# Redesigning a minibinder for a GrpB family protein

The target is a GrpB family protein from the Patescibacteria group.

Target sequence: MEIVTLFPHNKKFPQLFQKEKQKLTALLPNCEIQHIGSTAVPGLGGKGIIDILVSLKNWKNKQKVIAQLKKLGFLHIHPIVAGRIFLSRVKTTKYKDAHIHLVKTGSKQYHEMLAFRDYLKKIQKRRGVIMRSKNTGATTTKMTALAIV

Starting binder: ETDEELYVRIAYMGFKTGDPDAAEEFAEQIASLSPPSQKFLEFIRQAIGDEKKVKELYEAYKDSLSKPMRAIIEELMQ

Predicted structure:
């Protein structure tokens, strides 16, 4: 019976992100690199492609940053709104699928993307307490108290 | 917050941040949504990147949405 692994089972996304972060930091030392989206949230992201936030303080430099991202295979580029550019890389023998959201540090988009990730983490952490009780047959009273927090 | 209220919030925030998969993955963990909420959220997903269109769709459908649902969407539109 494989009960224990159902709960925090998706460790591949943090590892994939760290590999990508190492490459990105080497090419973009002046950019902040963060794991975002559902793939950054334990219990979500099992079907998704890793989402990476790349932020820079001076938006005038965005084209230089894009040029460096192209060296890593991020060739599909889509402006979303002013101040946010979406880039994607298609899987090859050399690269895994990945998404980059390029934003200005401190912008509305920067804060919204980080806040959404943190919100999802909070929600999944609460629900993880509820799911743990279902697997063990733990008392409903204990689950209810933890879920309220 | 009910699971439906959480789903609506996650779906709208996912729309704004370009992460449409978050709501879908969350939905695998919850019960169904009411039909008016399902329809409105489908429209939000189709209007990605166009807040003006989302506001127009909301005005068209808000009377069929529950009061808690309207409160959540209006909070997020600000």
């Amino acid at each position: 019976m494989e009960i224990v692994t159902l709960f925090p089972h998706n460790k591949k996304f943090p590892q994939l992100f760290q590999k990508e972060k190492q490459k990105l930091t080497a090419l973009l030392p002046n950019c902040e690199i963060q794991h975002i989206g559902s793939t950054a949230v334990p219990g979500l992201g099992g079907k998704g492609i890793i989402d990476i936030l790349v932020s820079l303080k001076n938006w005038k430099n965005k084209q230089k940053v894009i040029a460096q991202l192209k060296k890593l295979g991020f060739l599909h580029i889509h402006p979303i709104v002013a101040g946010r550019i979406f880039l994607s890389r298609v899987k090859t023998t050399k690269y895994k699928d990945a998404h980059i959201h390029l934003v200005k540090t401190g912008s509305k988009q920067y804060h919204e993307m980080l806040a959404f990730r943190d919100y999802l983490k909070k929600i999944q952490k609460r629900r993880g307490v509820i799911m743990r009780s279902k697997n063990t047959g733990a008392t409903t009273t204990k689950m209810t108290a933890l879920a309220i927090v | 917050e009910t699971d439906e209220e959480l789903y609506v919030r996650i779906a709208y925030m996912g729309f704004k941040t370009g992460d449409p998969d978050a709501a879908e993955e969350f939905a695998e963990q919850i019960a169904s949504l009411s039909p008016p909420s399902q329809k409105f959220l489908e429209f939000i997903r189709q209007a990605i990147g166009d807040e003006k269109k989302v506001k127009e769709l909301y005005e068209a459908y808000k009377d069929s949405l529950s009061k808690p649902m309207r409160a959540i969407i209006e909070e997020l539109m600000q």

All structures and binding changes here are computed predictions, and none has been checked by measurement.

Round 1. Which way does predicted affinity move with Ile10Lys + Glu25Val + Phe26Tyr? The binder's Ile10 rests on the target's Phe116 and Leu120, Glu25 meets Leu44 and hydrogen-bonds to the Gly45 backbone, and Phe26 touches Ile123 and Arg127. Result: Sharply downward. The variant finds no reliable binding position. Putting a charged lysine against a greasy patch is one plausible cause.

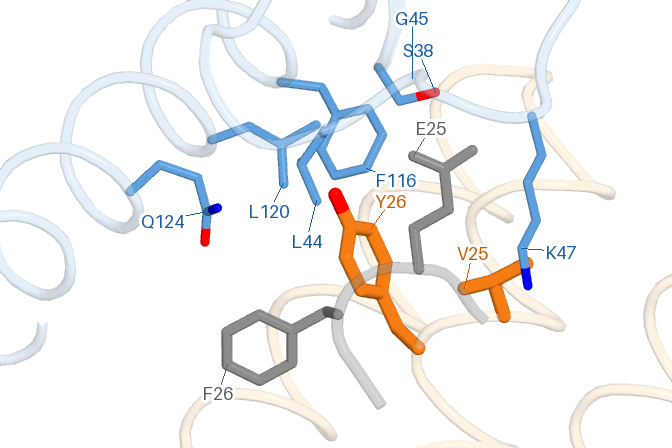
Glu25Val + Phe26Tyr laid onto the earlier pose near target Leu44, Gly45 and Phe116, with old side chains gray, new ones orange and target residues blue. Only one of the repeated predictions is pictured each time, with dashes for its possible hydrogen bonds; only those that persist from model to model count as bonds in the text.

Round 2. Where does Leu6Glu stand against the starting design? Leu6, in the binder's first helix, leans on the target's Ile123. Result: Ahead in predicted binding, and the replacement is kept. Glu6 still touches Ile123 and adds a salt bridge to Arg126. Glutamate probably suits this spot because its carbon stem covers the hydrophobic neighbour while its tip reaches the positive one.

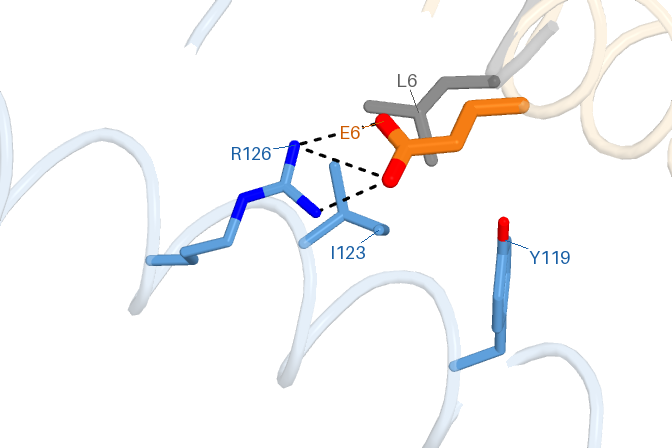
Leu6Glu beside target Tyr119, Ile123 and Arg126.

Round 3. How does Glu6Trp + Gly18Thr + Glu25Arg affect recognition? Glu6 pairs with the target's Arg126, the loop residue Gly18 grazes Arg84 and His101, and Glu25 hydrogen-bonds to the backbone of Gly45 and Gly46. Result: Predicted recognition suffers badly. No convincing complex forms. Tryptophan cannot make the salt bridge, although crowding the loop or reversing the charge at position 25 may also matter.

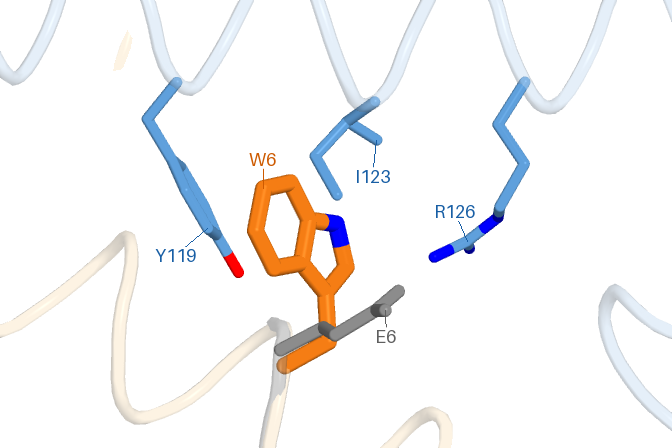
Glu6Trp laid onto the earlier pose near target Ile123 and Arg126.

Round 4. Would Gly14Leu be a step backward? Gly14, in the first helix, only brushes the target's Phe116. Result: Yes, predicted binding worsens greatly. Leu14 does pack against Phe116, but the binder shifts and loses contacts from Ile10 to Tyr119, Ala22 to Phe116 and Glu25 to Leu44. Glycine's lack of a side chain seems to let the helix sit close.

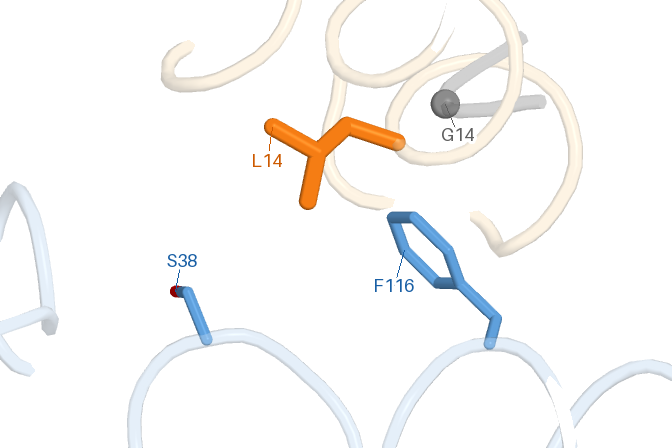
Gly14Leu near target Ser38 and Phe116.

Round 5. In which direction does Ile10Ala + Lys16Arg + Gly49Ser take affinity? Ile10 contacts the target's Tyr119 and Leu120, Lys16 forms a salt bridge with Glu112 near Lys108, and Gly49, in the third helix, skims Val81. Result: Upward in the prediction, and all three carry forward. The binder repositions, with Ala10 on Tyr119, Arg16 keeping lysine's partners and Ser49 making no lasting contact. Several packing contacts disappear, so the contacts do not readily explain the gain.

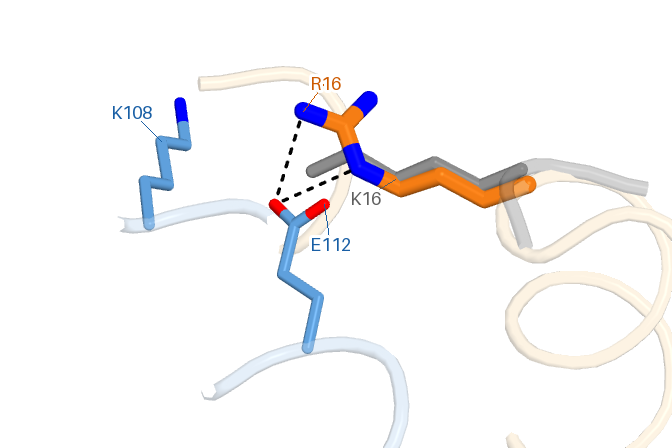
Lys16Arg beside target Lys108 and Glu112.

Round 6. How does Asp19Ile + Glu28Lys + Gln29Val compare with the best design so far? Asp19, in the loop after the first helix, hydrogen-bonds to the target's Ser38 and touches Phe116, close to the similarly charged Asp51. In the second helix, Glu28 has no regular partner and Gln29 touches Ile3. Result: It falls behind in predicted binding. The binder moves, Ile19 retains only Phe116, and neither Lys28 nor Val29 engages. Isoleucine may give up the Ser38 bonds without gaining packing in return.

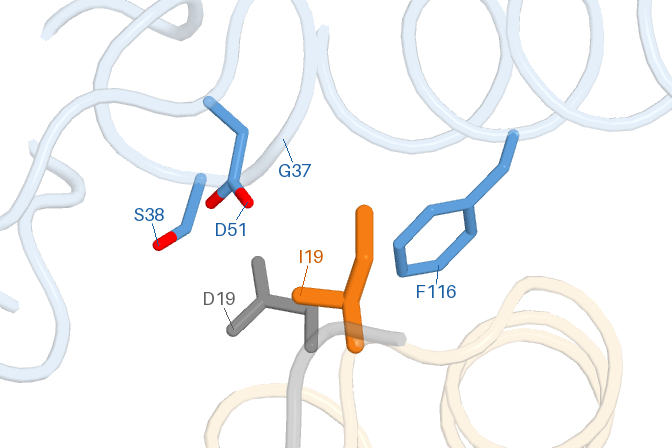
Asp19Ile near target Ser38, Asp51 and Phe116.

Round 7. What does Tyr7Phe + Ala10Ser + Glu28Phe do to recognition? Tyr7 lies against the target's Arg127 and Ala10 against Tyr119, while Glu28 makes no stable contact. Result: Modelled recognition drops steeply. The binding position becomes uncertain, leaving the cause open. Serine may be too polar beside Tyr119, or the new phenylalanine at position 28 may be left exposed.

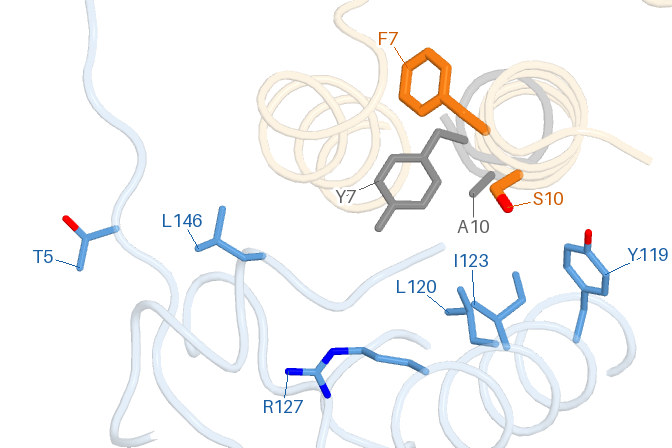
Tyr7Phe + Ala10Ser near target Tyr119 and Arg127.

Round 8. Is Asp3Asn + Glu6Phe + Arg16Leu a setback? Along the first helix, Asp3 and Glu6 both pair with the target's Arg126, and Arg16 pairs with Glu112. Result: Yes, a large predicted one. No dependable pose emerges. All three replacements remove a charge used in a salt bridge, which suggests that these pairings matter collectively.

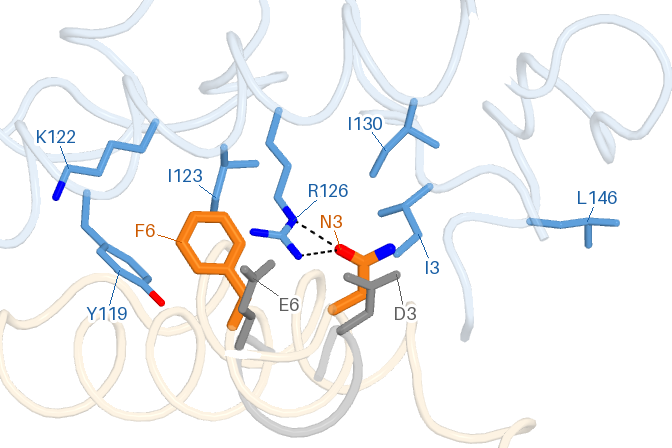
Glu6Phe + Asp3Asn near target Ile123, Arg126 and Leu146.

Round 9. Which way does affinity go with Leu76Gly? Leu76 sits in the binder's last helix, without a consistent target contact. Result: Far downward, by prediction. Gly76 comes just within reach of the target's Lys108 and Glu112, and the binder shifts, losing Arg16's packing on Glu112 and an Asp19 hydrogen bond to Ser38. Glycine tends to loosen helices, so the leucine probably supports the binder's own fold.

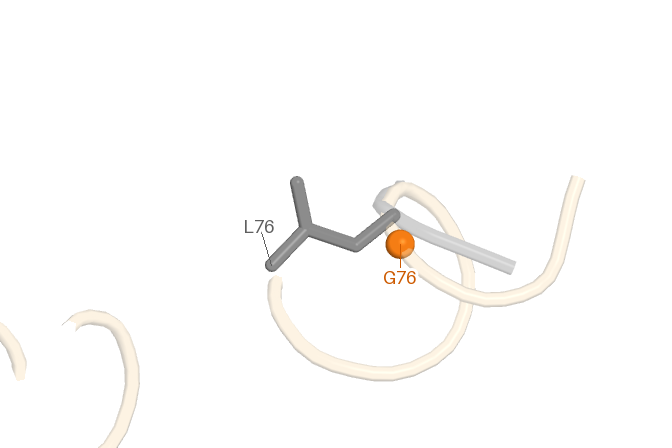
Leu76Gly, with the old binder laid onto the new pose and no target residue close enough to draw.

Round 10. Where does Arg9Phe + Arg16Glu + Glu25Pro place against the best design so far? Arg9 rests on the target's Tyr119, Arg16 pairs with Glu112, and Glu25 lightly touches Phe7 and Gly46. Result: Far behind in predicted binding. There is no trustworthy pose to inspect. Glu16 would likely repel Glu112, and proline could distort the second helix.

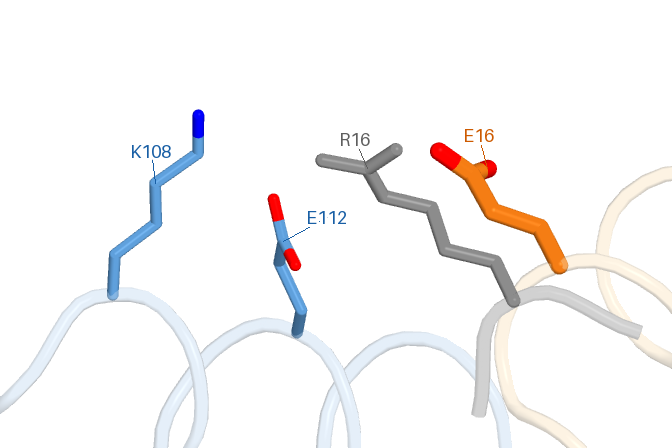
Arg16Glu near target Lys108 and Glu112.

Round 11. How is recognition affected by Thr17Ala + Asp19Met + Ala22Gln? Thr17 touches the target's Glu112 and Met113, Asp19 bonds to Ser38 near Asp51, and Ala22 grazes Ser38 and Phe116. Result: Predicted recognition improves greatly, and all three are kept. In a shifted pose, Ala17 sits on Met113 and Phe116, while Met19 reaches Ile36, Gly37, His101 and Phe116. Gln22 hydrogen-bonds to Asp51 and the Ser38 backbone, and the binder's Glu51 gains a salt bridge to Arg84. Flexible methionine plausibly fills space that the branched isoleucine of round 6 could not, while also removing a charge clash, but its share of the gain is unknown.

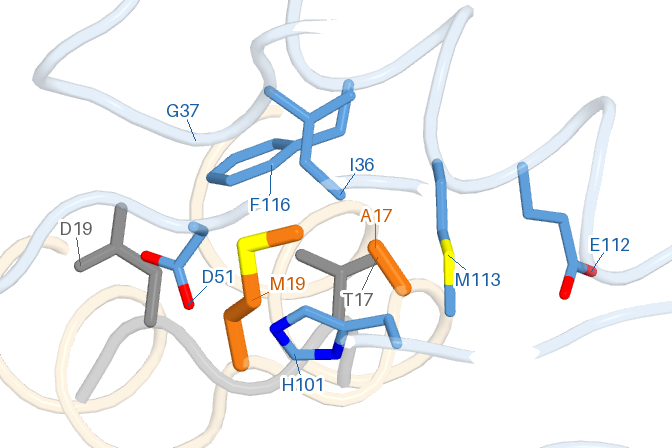
Asp19Met + Thr17Ala among target Ile36, Gly37, His101, Met113 and Phe116.

Round 12. Would Met77Ala cost the binder ground? Met77, in the last helix, makes only glancing contact with the target's Lys108. Result: No, predicted binding stands about still, so Met77 stays. Ala77 has no steady partner, and a few contacts elsewhere come and go. This side chain appears to contribute little.

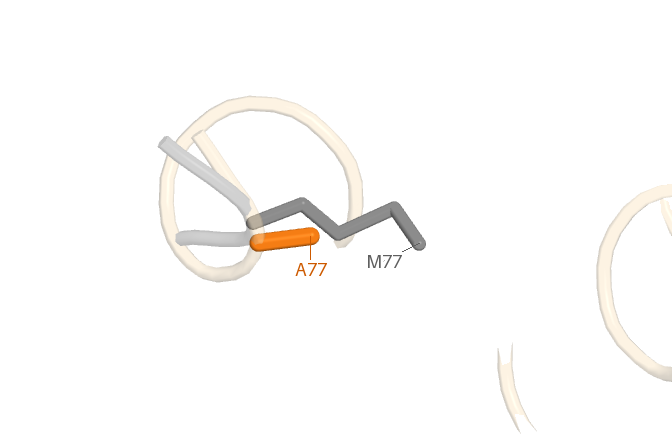
Met77Ala, with no target residue close enough to draw.

Round 13. Does affinity rise or fall with Arg9Met + Ala10Ser + Phe26Ile? Arg9 and Ala10 both contact the target's Tyr119, and Phe26 covers Phe116 and Leu120. Result: It is predicted to fall. Met9 and Ser10 still meet Tyr119, but Ile26 trades Leu120 for Val149, and the binder moves, breaking its Glu51 salt bridge to Arg84. Isoleucine may cover this patch less well than a flat ring, though the other replacements could contribute.

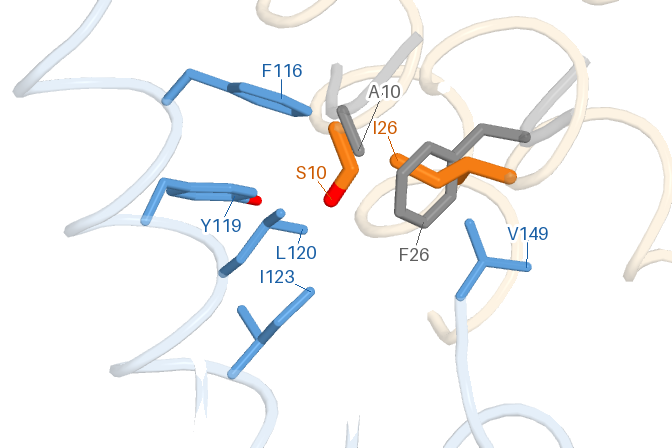
Phe26Ile + Ala10Ser near target Phe116, Tyr119, Leu120 and Val149.

Round 14. How does Ala10Phe + Met13Tyr + Leu33Thr measure up to the best design so far? Ala10 touches the target's Tyr119, Met13 spans Ala115, Phe116 and Tyr119, and Leu33, in the second helix, has no regular target partner. Result: It trails by a wide predicted margin. Phe10 reaches Phe116, Tyr119, Leu120 and Ile123, while Tyr13 loses Ala115 and Thr33 stays uninvolved. The binder shifts, and Glu1, Glu6 and Tyr7 each lose a contact. The added bulk may pry the first helix out of place.

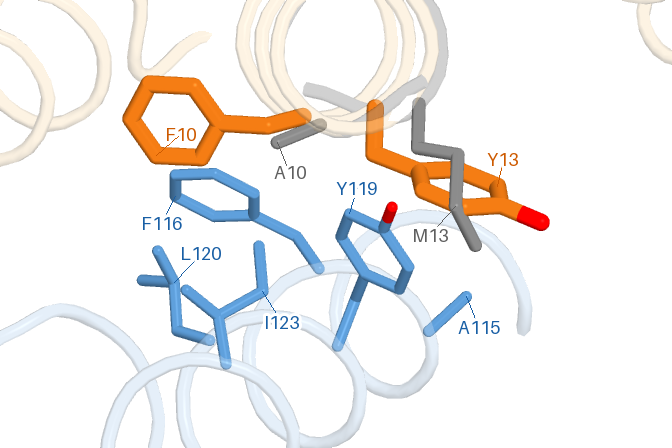
Ala10Phe + Met13Tyr near target Phe116, Tyr119 and Leu120, with the old binder laid onto the new pose.

Round 15. What happens to recognition with Met13His + Arg16Asp + Phe26Tyr? Met13 lies across the target's Ala115, Phe116 and Tyr119, Arg16 pairs with Glu112, and Phe26 rests on Phe116 and Leu120. Result: Computed recognition suffers heavily. His13 keeps methionine's partners, but Tyr26 loses Phe116, and Asp16 puts a negative charge beside Glu112. Turning that attraction into repulsion is a likely contributor, consistent with round 10.

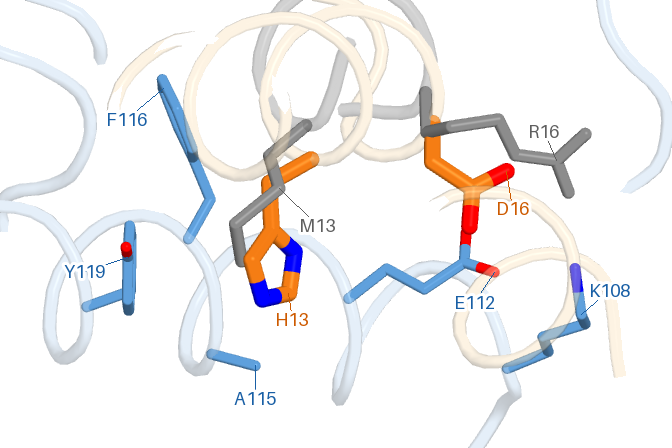
Met13His + Arg16Asp near target Glu112, Ala115, Phe116 and Tyr119.

Round 16. Would Gln22Met be a step back? Gln22, in the second helix, touches the target's Phe116 and hydrogen-bonds to Asp51 and the Ser38 backbone. Result: No, predicted binding is about level, and Gln22 remains. Met22 gives up the hydrogen bonds and packs against Gly37, Ser38 and Phe116. Those bonds therefore seem replaceable by packing from a similarly long side chain.

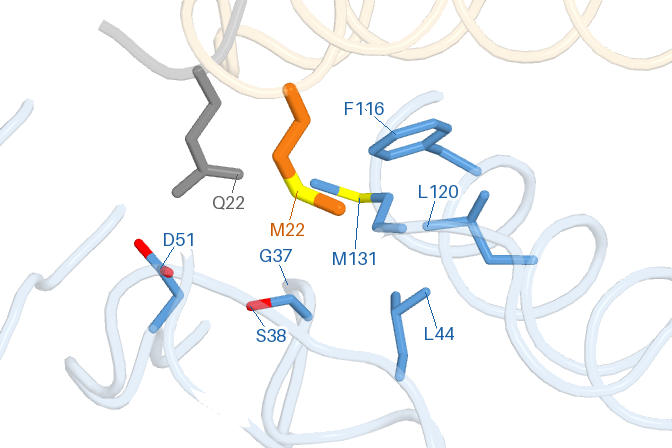
Gln22Met near target Gly37, Ser38, Asp51 and Phe116.

Round 17. Where does Glu1Gln + Ala10Ser + Gln22Ile send affinity? Glu1, at the binder's tip, hydrogen-bonds to the target's Tyr119, Ala10 rests on the same residue, and Gln22 links Ser38, Asp51 and Phe116. Result: Downward in the prediction. Gln1 and Ser10 merely brush the target, and Ile22 keeps only Phe116. Isoleucine may lack the reach of glutamine or methionine. Ala10Ser also appears in two earlier losses, though never alone.

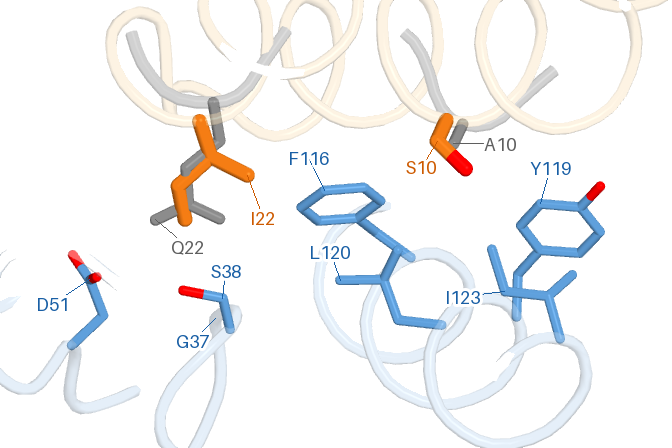
Gln22Ile + Ala10Ser near target Ser38, Asp51, Phe116 and Tyr119.

The best design overall comes from round 11 and carries Leu6Glu + Ile10Ala + Lys16Arg + Thr17Ala + Asp19Met + Ala22Gln + Gly49Ser. It is predicted to bind far better than the start, with a confidently modelled interface.

Final binder: ETDEEEYVRAAYMGFRAGMPDQAEEFAEQIASLSPPSQKFLEFIRQAISDEKKVKELYEAYKDSLSKPMRAIIEELMQ

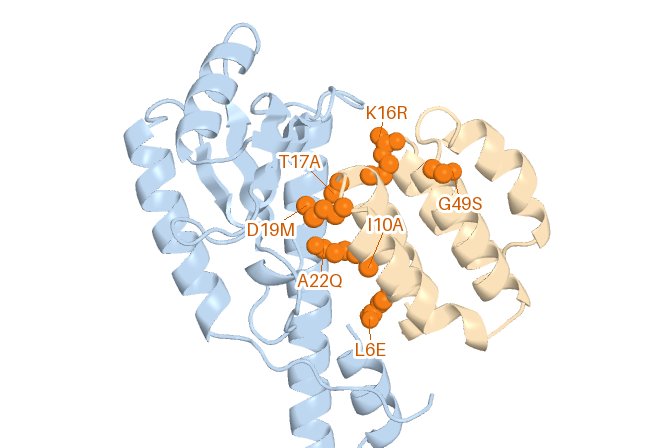
The final complex, with the target pale blue, the binder pale orange and side chains that differ from the start as orange spheres.

What does this target want from a binder? The predictions favor a close hydrophobic fit around the target's Phe116, Tyr119 and Leu120. On the binder, that means small residues at positions 10, 14 and 17, with Met13 and Phe26 supplying the bulk. They also favor a flexible, nonpolar side chain at 19, reaching toward the target's Ile36 and His101, and a long, unbranched one at 22, where glutamine and methionine do about equally well.

Around that centre, the preferred design has acids at binder positions 3 and 6 facing the target's Arg126, and a positive charge at 16 facing Glu112. Of the gains, only Leu6Glu is established on its own.

The clearest things to avoid are bulk at position 14 and glycine at 76, each predicted to be very costly by itself. Evidence from combined replacements also argues against an acid at 16, aromatic rings at 6, serine or phenylalanine at 10, isoleucine at 19 or 22, and replacing Phe26.